User: An arginine juts from a helix in the middle of this site, near an acidic loop. The target is a VOC domain-containing protein from Alphaproteobacteria, and the binder is an antibody Fv.

Target: MANYTAAARSNYFRVKNPKAFRRWCNRLNLDIIQPDEDGPESFFAITPSDDDTGCWPSFHPESDEEIDIHQELAPHLDPRDVAILMQSGHEKLRFITGFATAVHADGRTVSISLRDIYDRAREEFGQDLSITEAIY

Starting design: VH: QVQLQQSGPELVRPGVSVKISCKGSGYKFKYGFIHWVKQSHAESLEWIGVIVVKKREPNYNQKFKDKATMTVDISSSTAYLELARLTSEDSAIYYCARESPDDPYIAYWGQGTLVTVSS VL: DIVMTQTPKFLLVSAGDKVTITCKASQSVDDDVTWYQQKPGQSPKLLIYYASSRNAGVPDRFTGSGYGTDFTFTISTVQAEDLAVYFCQQFYSDTETFGGGTKVEIK

Modelled complex:
Amino acid sequence: MANYTAAARSNYFRVKNPKAFRRWCNRLNLDIIQPDEDGPESFFAITPSDDDTGCWPSFHPESDEEIDIHQELAPHLDPRDVAILMQSGHEKLRFITGFATAVHADGRTVSISLRDIYDRAREEFGQDLSITEAIY
Amino acid sequence: QVQLQQSGPELVRPGVSVKISCKGSGYKFKYGFIHWVKQSHAESLEWIGVIVVKKREPNYNQKFKDKATMTVDISSSTAYLELARLTSEDSAIYYCARESPDDPYIAYWGQGTLVTVSS
Amino acid sequence: DIVMTQTPKFLLVSAGDKVTITCKASQSVDDDVTWYQQKPGQSPKLLIYYASSRNAGVPDRFTGSGYGTDFTFTISTVQAEDLAVYFCQQFYSDTETFGGGTKVEIK
């Protein structure tokens, strides 16, 4: 998508091994955000660092192998925490995207997207209504 | 295939500096992690540090913080180790090494560079 | 720094013998341990990563085990070409450390 623009970031969470996590972030070209010095345990948030689109990576930069970032993140998570990865984007007014995924340390995920609104509207208002898509 | 080619042996006088090179090939050098390791004798390996090539960020073993400087030149795919104010205790084989693409362990080793400090 | 205490320092064995080398970490390093083989005049070579995973091309006779502080490396049936110095390394902490090495000689 030539003109697609996105922003992405996570919430703050703890990790089992900070060294391994920092290495993993560096390999995926992710920047780490840490809160101001808030006590003895380190919390981490992540965002894409070196990407014109601002999207969560779909490939390992070195190997070009396809990845599932949620499945790669899960082993790093402290089991007390849930990671939330959010992304929004747009290509002018042609379309607007937004989605988020919650990641559990055992690999389970829960996801939502802006497109979920169409089904929810039909469930709430009835199936016989006209709902056109918010695209050109 | 991954290869790390180091510069040749150095014979130097005490008190001077030496800079050894490590040229990486067969992988995307920019995304690699280069370690340096000192071997004083057959049963003595000491970790000097690691440099995150993309960010040019070194992390030193405290023992070597005032002795060693790690740098990289991404355009030439070359890592450097500079050793300052050499003494006879610095005589050793110095290895560069590269991490696995996926995990933070050393997987590939250069051939080593012998540094001899003579009086 | 995490100290890796490697024993024994030296083994003289016959071809076909079982070799057992241990590393004990001064604190838990989870499974963040590698084992290297260094043959005379050569660079170290990775054999085992994450305590028990064999690197590609490493023969089945080389095995590793352990978690936490106690790690074991085994050559089930030693061969003449296995003459080398063997090292463990922890990569758990920011400052990585090696064991003191084990020289294995074959009669």

How should I read the results?

Reply: All structures and outcomes here are model predictions, untested by experiment. Numbering runs sequentially along each chain, not by an antibody scheme. Residues labelled heavy-chain or light-chain are the binder's; the rest are the target's.

User: What do heavy-chain Tyr31Gln and Asp102Ser with light-chain Tyr92Phe do? The original residues respectively rest on Pro61 and Glu62, graze Arg27 and His60, and brush Asn17 and Lys19.

Reply: The variant ranks about level, so the parent sequence stays. The glutamine makes only faint contact, while the phenylalanine settles against Asn17, possibly compensating.

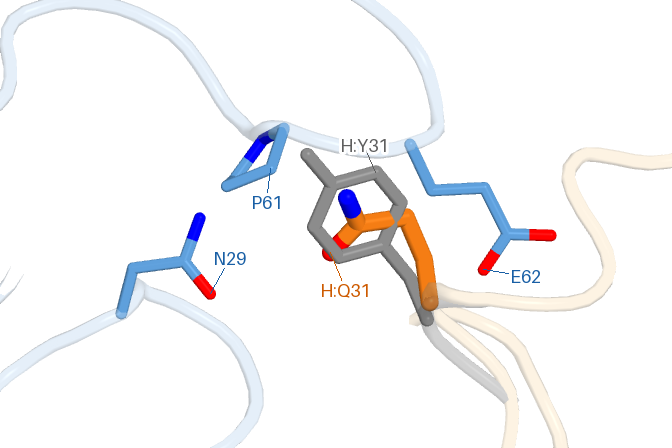
Heavy-chain Tyr31Gln near Asn29, Pro61 and Glu62, with the old side chain gray, the new orange and target residues blue. In every panel, a dashed line is a polar contact in that particular model; a bond that most other predictions lack is treated as absent in the text.

User: And heavy-chain Lys28Tyr, Arg98His and Glu99Tyr? The lysine pairs with Asp64, the arginine with Glu62, and the glutamate with Arg23 and Arg27.

Reply: Predicted affinity is lower, and no reliable pose emerges. Removing complementary charges is the likely cause, though no single replacement can be blamed.

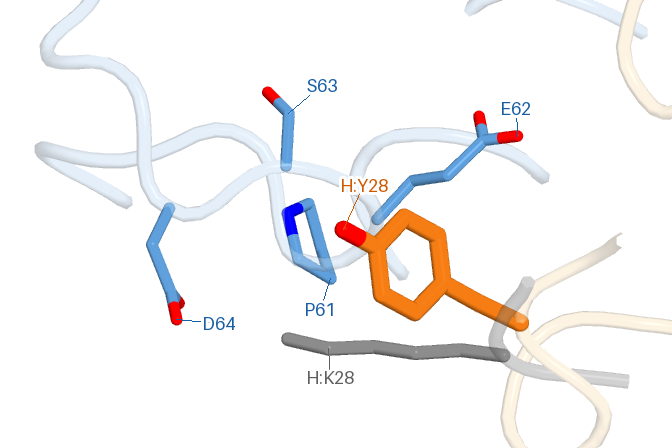
Heavy-chain Lys28Tyr beside Pro61, Glu62, Ser63 and Asp64.

User: What about light-chain Asp94Ser, where the aspartate just reaches Lys19?

Reply: It is predicted to bind more weakly, with an uncertain pose. Negative charge near Lys19 may matter even without close contact.

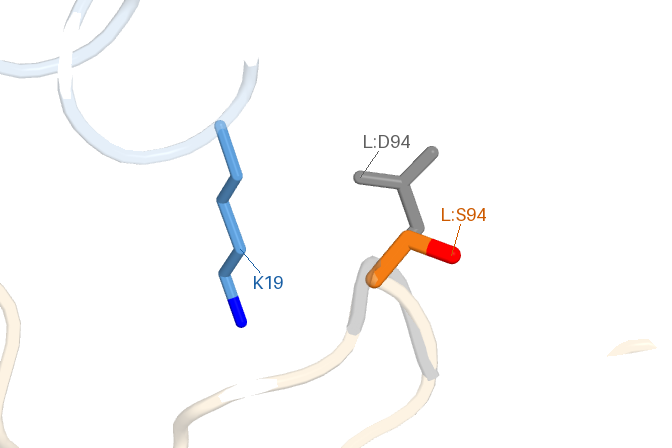
Light-chain Asp94Ser beside Lys19.

User: Heavy-chain Pro104 lies against Arg23. What does Pro104Asp do?

Reply: It is predicted to boost binding and joins the parent sequence. The aspartate keeps the Arg23 contact and adds a salt bridge to Arg27, so an acid appears to suit this basic helix. Nearby, heavy-chain Asp102 gains contacts with Arg27 and His60 but approaches the like-charged Glu62.

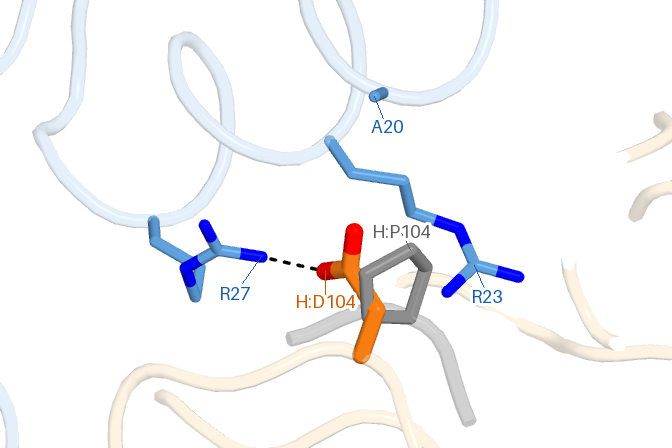
Heavy-chain Pro104Asp with Ala20, Arg23 and Arg27.

User: How about heavy-chain Arg98Lys and Asp103Ser with light-chain Asp94Glu? The old residues respectively pair with Glu62, skim Arg27, and now touch Lys19 while bridging to Arg22.

Reply: This variant ranks higher, and all three replacements carry forward. The lysine still pairs with Glu62, the serine skims Arg27, and the glutamate keeps Lys19 but loses Arg22. Heavy-chain Asp104 gains a bridge to Lys19, and the heavy-chain Pro101 backbone hydrogen-bonds to His60. Heavy-chain Asp102 gives up its new contacts and leaves Glu62, perhaps easing repulsion. Credit belongs to the group.

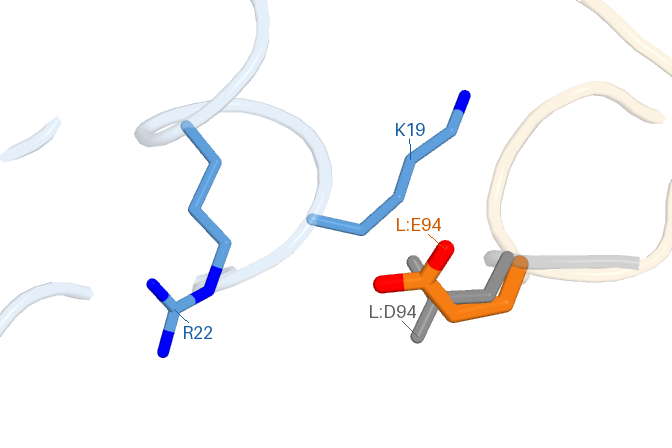
Light-chain Asp94Glu with Lys19 and Arg22.

User: What of heavy-chain Val50Gln and Ser103Leu with light-chain Phe91Tyr? The valine grazes Arg23, the serine grazes Arg27, and the phenylalanine's backbone bonds to Lys19.

Reply: Predicted affinity is far lower. The tyrosine keeps that bond and the leucine's backbone bonds to Arg27, but the glutamine finds no stable partner. Heavy-chain Pro101 loses its His60 bond and heavy-chain Asp104 its Lys19 bridge, suggesting their loop is displaced.

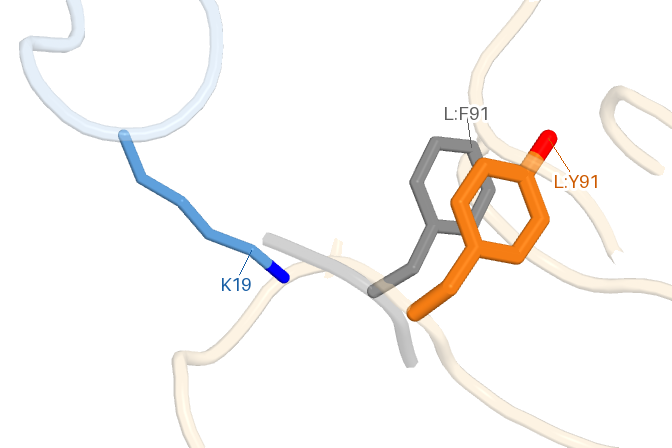
Light-chain Phe91Tyr beside Lys19.

User: And heavy-chain Tyr27Phe with Phe33Val? The tyrosine brushes Glu62, while the original phenylalanine covers Arg23, Asn26 and Arg27.

Reply: The pair is predicted to diminish binding. The new ring rests on Glu62, but valine hardly reaches Arg23, and heavy-chain Glu99 loses its Arg27 bridge. Reduced coverage of the helix is a plausible cause.

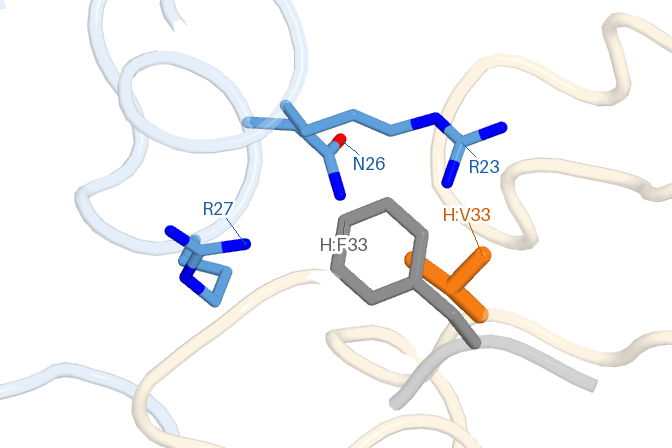
Heavy-chain Phe33Val with Arg23, Asn26 and Arg27.

User: What about heavy-chain Tyr31Phe and Phe33Trp with light-chain Phe91Glu? The originals respectively contact Pro61 and Glu62, that same helix patch, and Lys19.

Reply: This ranks far lower, with no dependable pose. Tryptophan might crowd the helix, or glutamate might disturb the antibody's own packing, but these effects cannot be separated.

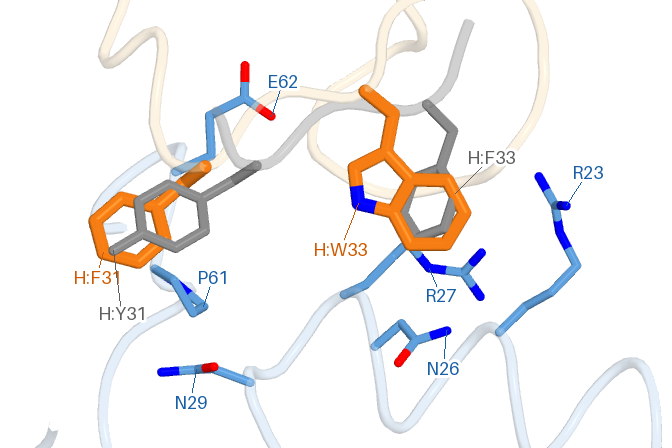
Heavy-chain Phe33Trp and Tyr31Phe with Arg23, Asn26, Arg27, Pro61 and Glu62.

User: What does heavy-chain Lys28Tyr do alone? The lysine bonds to Pro61's backbone, lies along Glu62 and pairs with Asp64.

Reply: The variant is predicted to bind more weakly. Tyrosine retains only the Glu62 contact, and heavy-chain Asp104 loses its Arg27 bridge. The acidic loop seems to prefer a positive partner here.

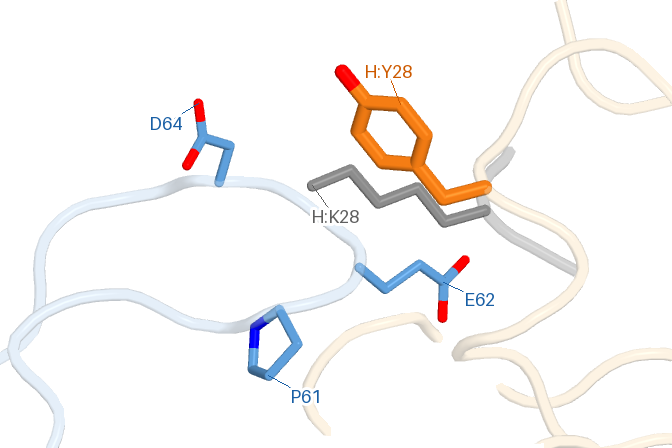
Heavy-chain Lys28Tyr with Pro61, Glu62 and Asp64.

User: And heavy-chain Ser100Leu and Asp102Gln with light-chain Ser93Tyr? The heavy-chain pair graze Arg27, the aspartate also His60, and the light-chain serine Lys19.

Reply: Predicted affinity is essentially unchanged, so none is kept. Glutamine leans on His60, while leucine and tyrosine add little contact. Losing the bridge from heavy-chain Asp104 to Lys19 may cancel any gain.

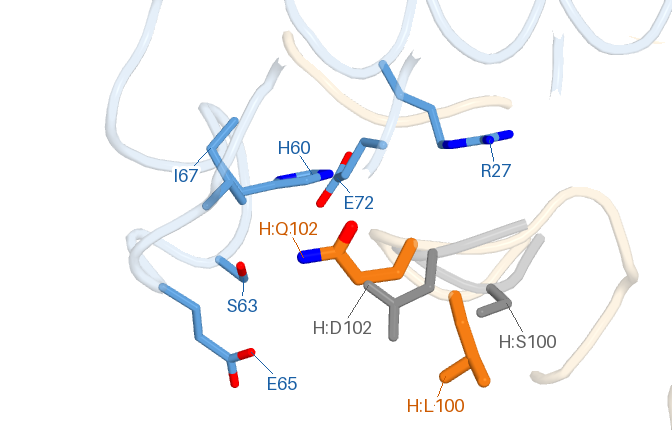
Heavy-chain Asp102Gln and Ser100Leu near Arg27, His60, Ser63 and Glu65.

User: What about heavy-chain Asp102Tyr, given the aspartate's faint contact with Arg27 and His60?

Reply: It ranks about the same, and the parent sequence stands. Tyrosine sits against His60 and hydrogen-bonds to Ser63 and Glu65, but those bonds may only repay the cost of displacing water.

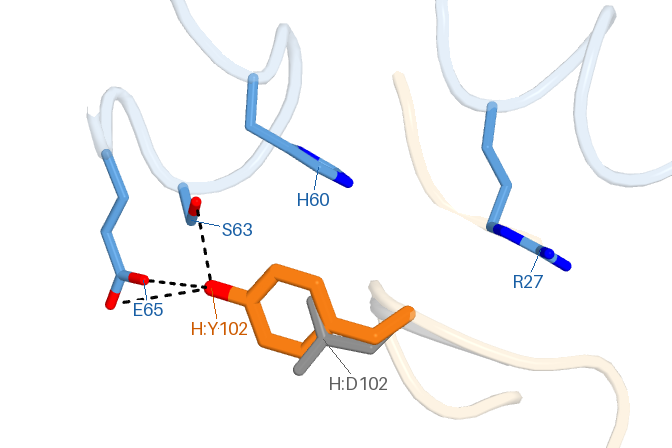
Heavy-chain Asp102Tyr with Arg27, His60, Ser63 and Glu65.

User: Suppose heavy-chain Asp102Tyr comes with light-chain Tyr92Trp. That light-chain tyrosine rests on Asn17 and bonds to it through the backbone.

Reply: This variant is predicted to bind more tightly and becomes the parent sequence. The new tyrosine again meets His60, Ser63 and Glu65, and tryptophan preserves the Asn17 contacts. Comparison with the previous variant points to tryptophan, alone or in partnership, though its contacts do not explain why.

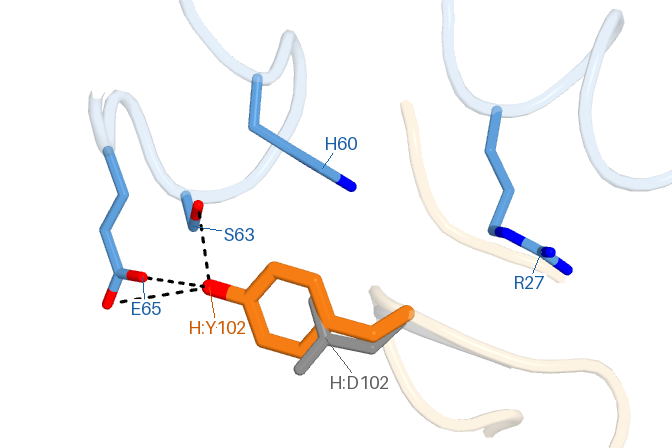
Heavy-chain Asp102Tyr among Arg27, His60, Ser63 and Glu65.

User: How do heavy-chain Gly32Arg, Tyr102Ser and Asp104Asn fare? Glycine skims Glu62, tyrosine has the contacts just described, and aspartate touches Arg23 while bridging Lys19 and Arg27.

Reply: They are predicted to diminish binding sharply, leaving the pose unresolved. Lost charge, lost ring contact and bulk in place of glycine could each contribute.

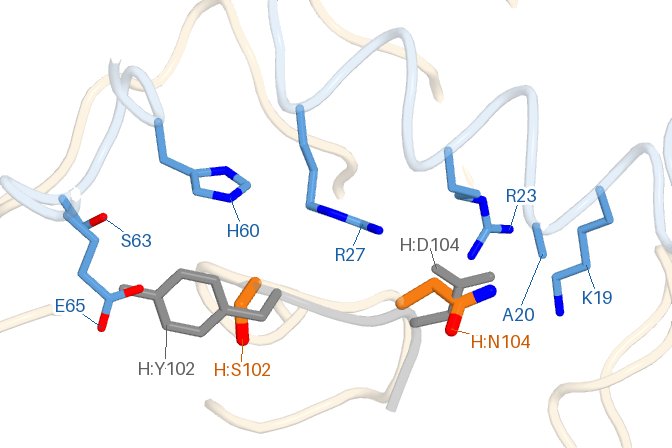
Heavy-chain Asp104Asn and Tyr102Ser with Lys19, Arg23, Arg27, His60, Ser63 and Glu65.

User: And heavy-chain Val52Ile, where valine meets Asn26?

Reply: Predicted binding holds steady, and valine stays. Isoleucine meets the same residue, so its extra carbon seems merely tolerated.

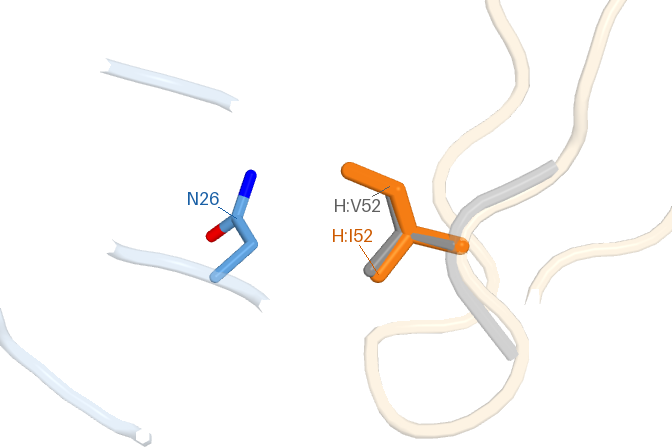
Heavy-chain Val52Ile beside Asn26.

User: What about heavy-chain Gly32Asn and Tyr102Phe with light-chain Ser93Asn? Glycine brushes Glu62, tyrosine bonds to Ser63 and Glu65, and serine brushes Lys19.

Reply: The variant ranks lower. Heavy-chain Asn32 bonds to Glu62, while light-chain Asn93 stays peripheral. Phenylalanine touches His60 and Ser63 without the hydroxyl's bonds, and heavy-chain Glu99 loses its Arg23 packing and Arg27 bridge. Either loss could outweigh the gain.

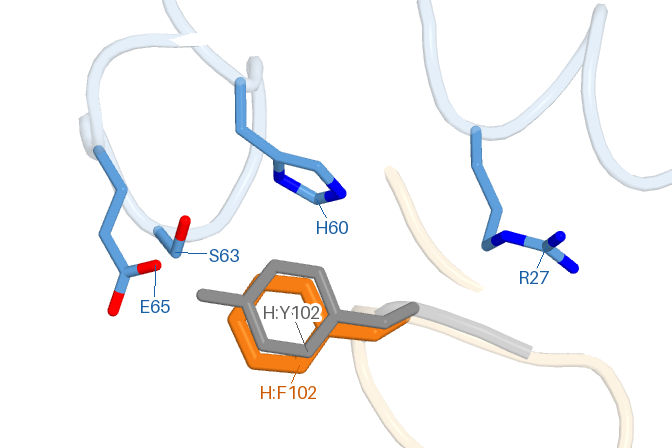
Heavy-chain Tyr102Phe with Arg27, His60, Ser63 and Glu65.

User: And heavy-chain Lys98Arg with light-chain Trp92Tyr? Lysine pairs with Glu62, and tryptophan contacts Asn17.

Reply: Predicted affinity is lower. Both restored residues keep those partners, but neighbouring contacts lapse, including the bridge from heavy-chain Asp104 to Arg27. The effect may therefore be indirect.

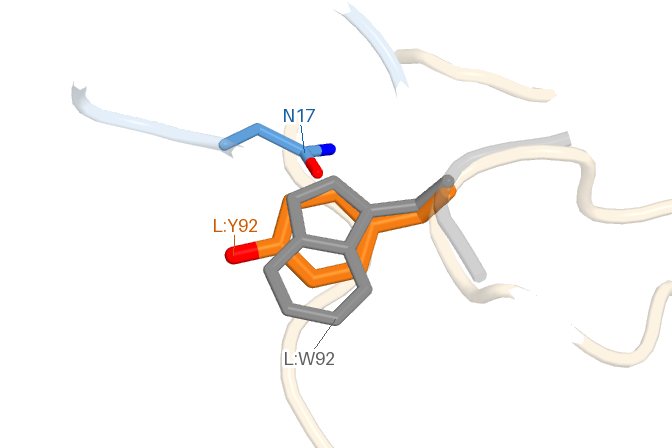
Light-chain Trp92Tyr beside Asn17.

User: Which design ranks highest overall?

Reply: The one carrying heavy-chain Arg98Lys, Asp102Tyr, Asp103Ser and Pro104Asp with light-chain Tyr92Trp and Asp94Glu. It is predicted to bind far more tightly than the start, with moderate confidence in the interface.

Final design: VH: QVQLQQSGPELVRPGVSVKISCKGSGYKFKYGFIHWVKQSHAESLEWIGVIVVKKREPNYNQKFKDKATMTVDISSSTAYLELARLTSEDSAIYYCAKESPYSDYIAYWGQGTLVTVSS VL: DIVMTQTPKFLLVSAGDKVTITCKASQSVDDDVTWYQQKPGQSPKLLIYYASSRNAGVPDRFTGSGYGTDFTFTISTVQAEDLAVYFCQQFWSETETFGGGTKVEIK

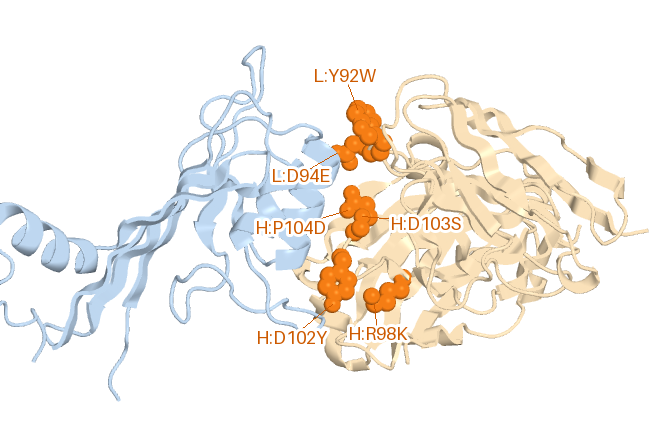
The whole final complex, with the target pale blue, the binder pale orange and side chains differing from the start as orange spheres.

User: What does this target want from a binder?

Reply: The predictions favor matching charge across the site. Acids at heavy-chain 99 and 104 and light-chain 94 and 96 face the helix bearing Lys19, Arg23 and Arg27. Lysines at heavy-chain 28 and 98 answer Asp64 and Glu62.

They also favor well-placed rings: heavy-chain Phe33 across the helix, and light-chain Trp92 on Asn17 together with heavy-chain Tyr102, whose hydroxyl reaches Ser63 and Glu65.

The predictions argue against neutralizing those charges. Variants changing heavy-chain Gly32 or Phe33, or light-chain Phe91, also rank lower, though always alongside other replacements. Extra contacts alone need not raise predicted affinity, especially when existing salt bridges are lost.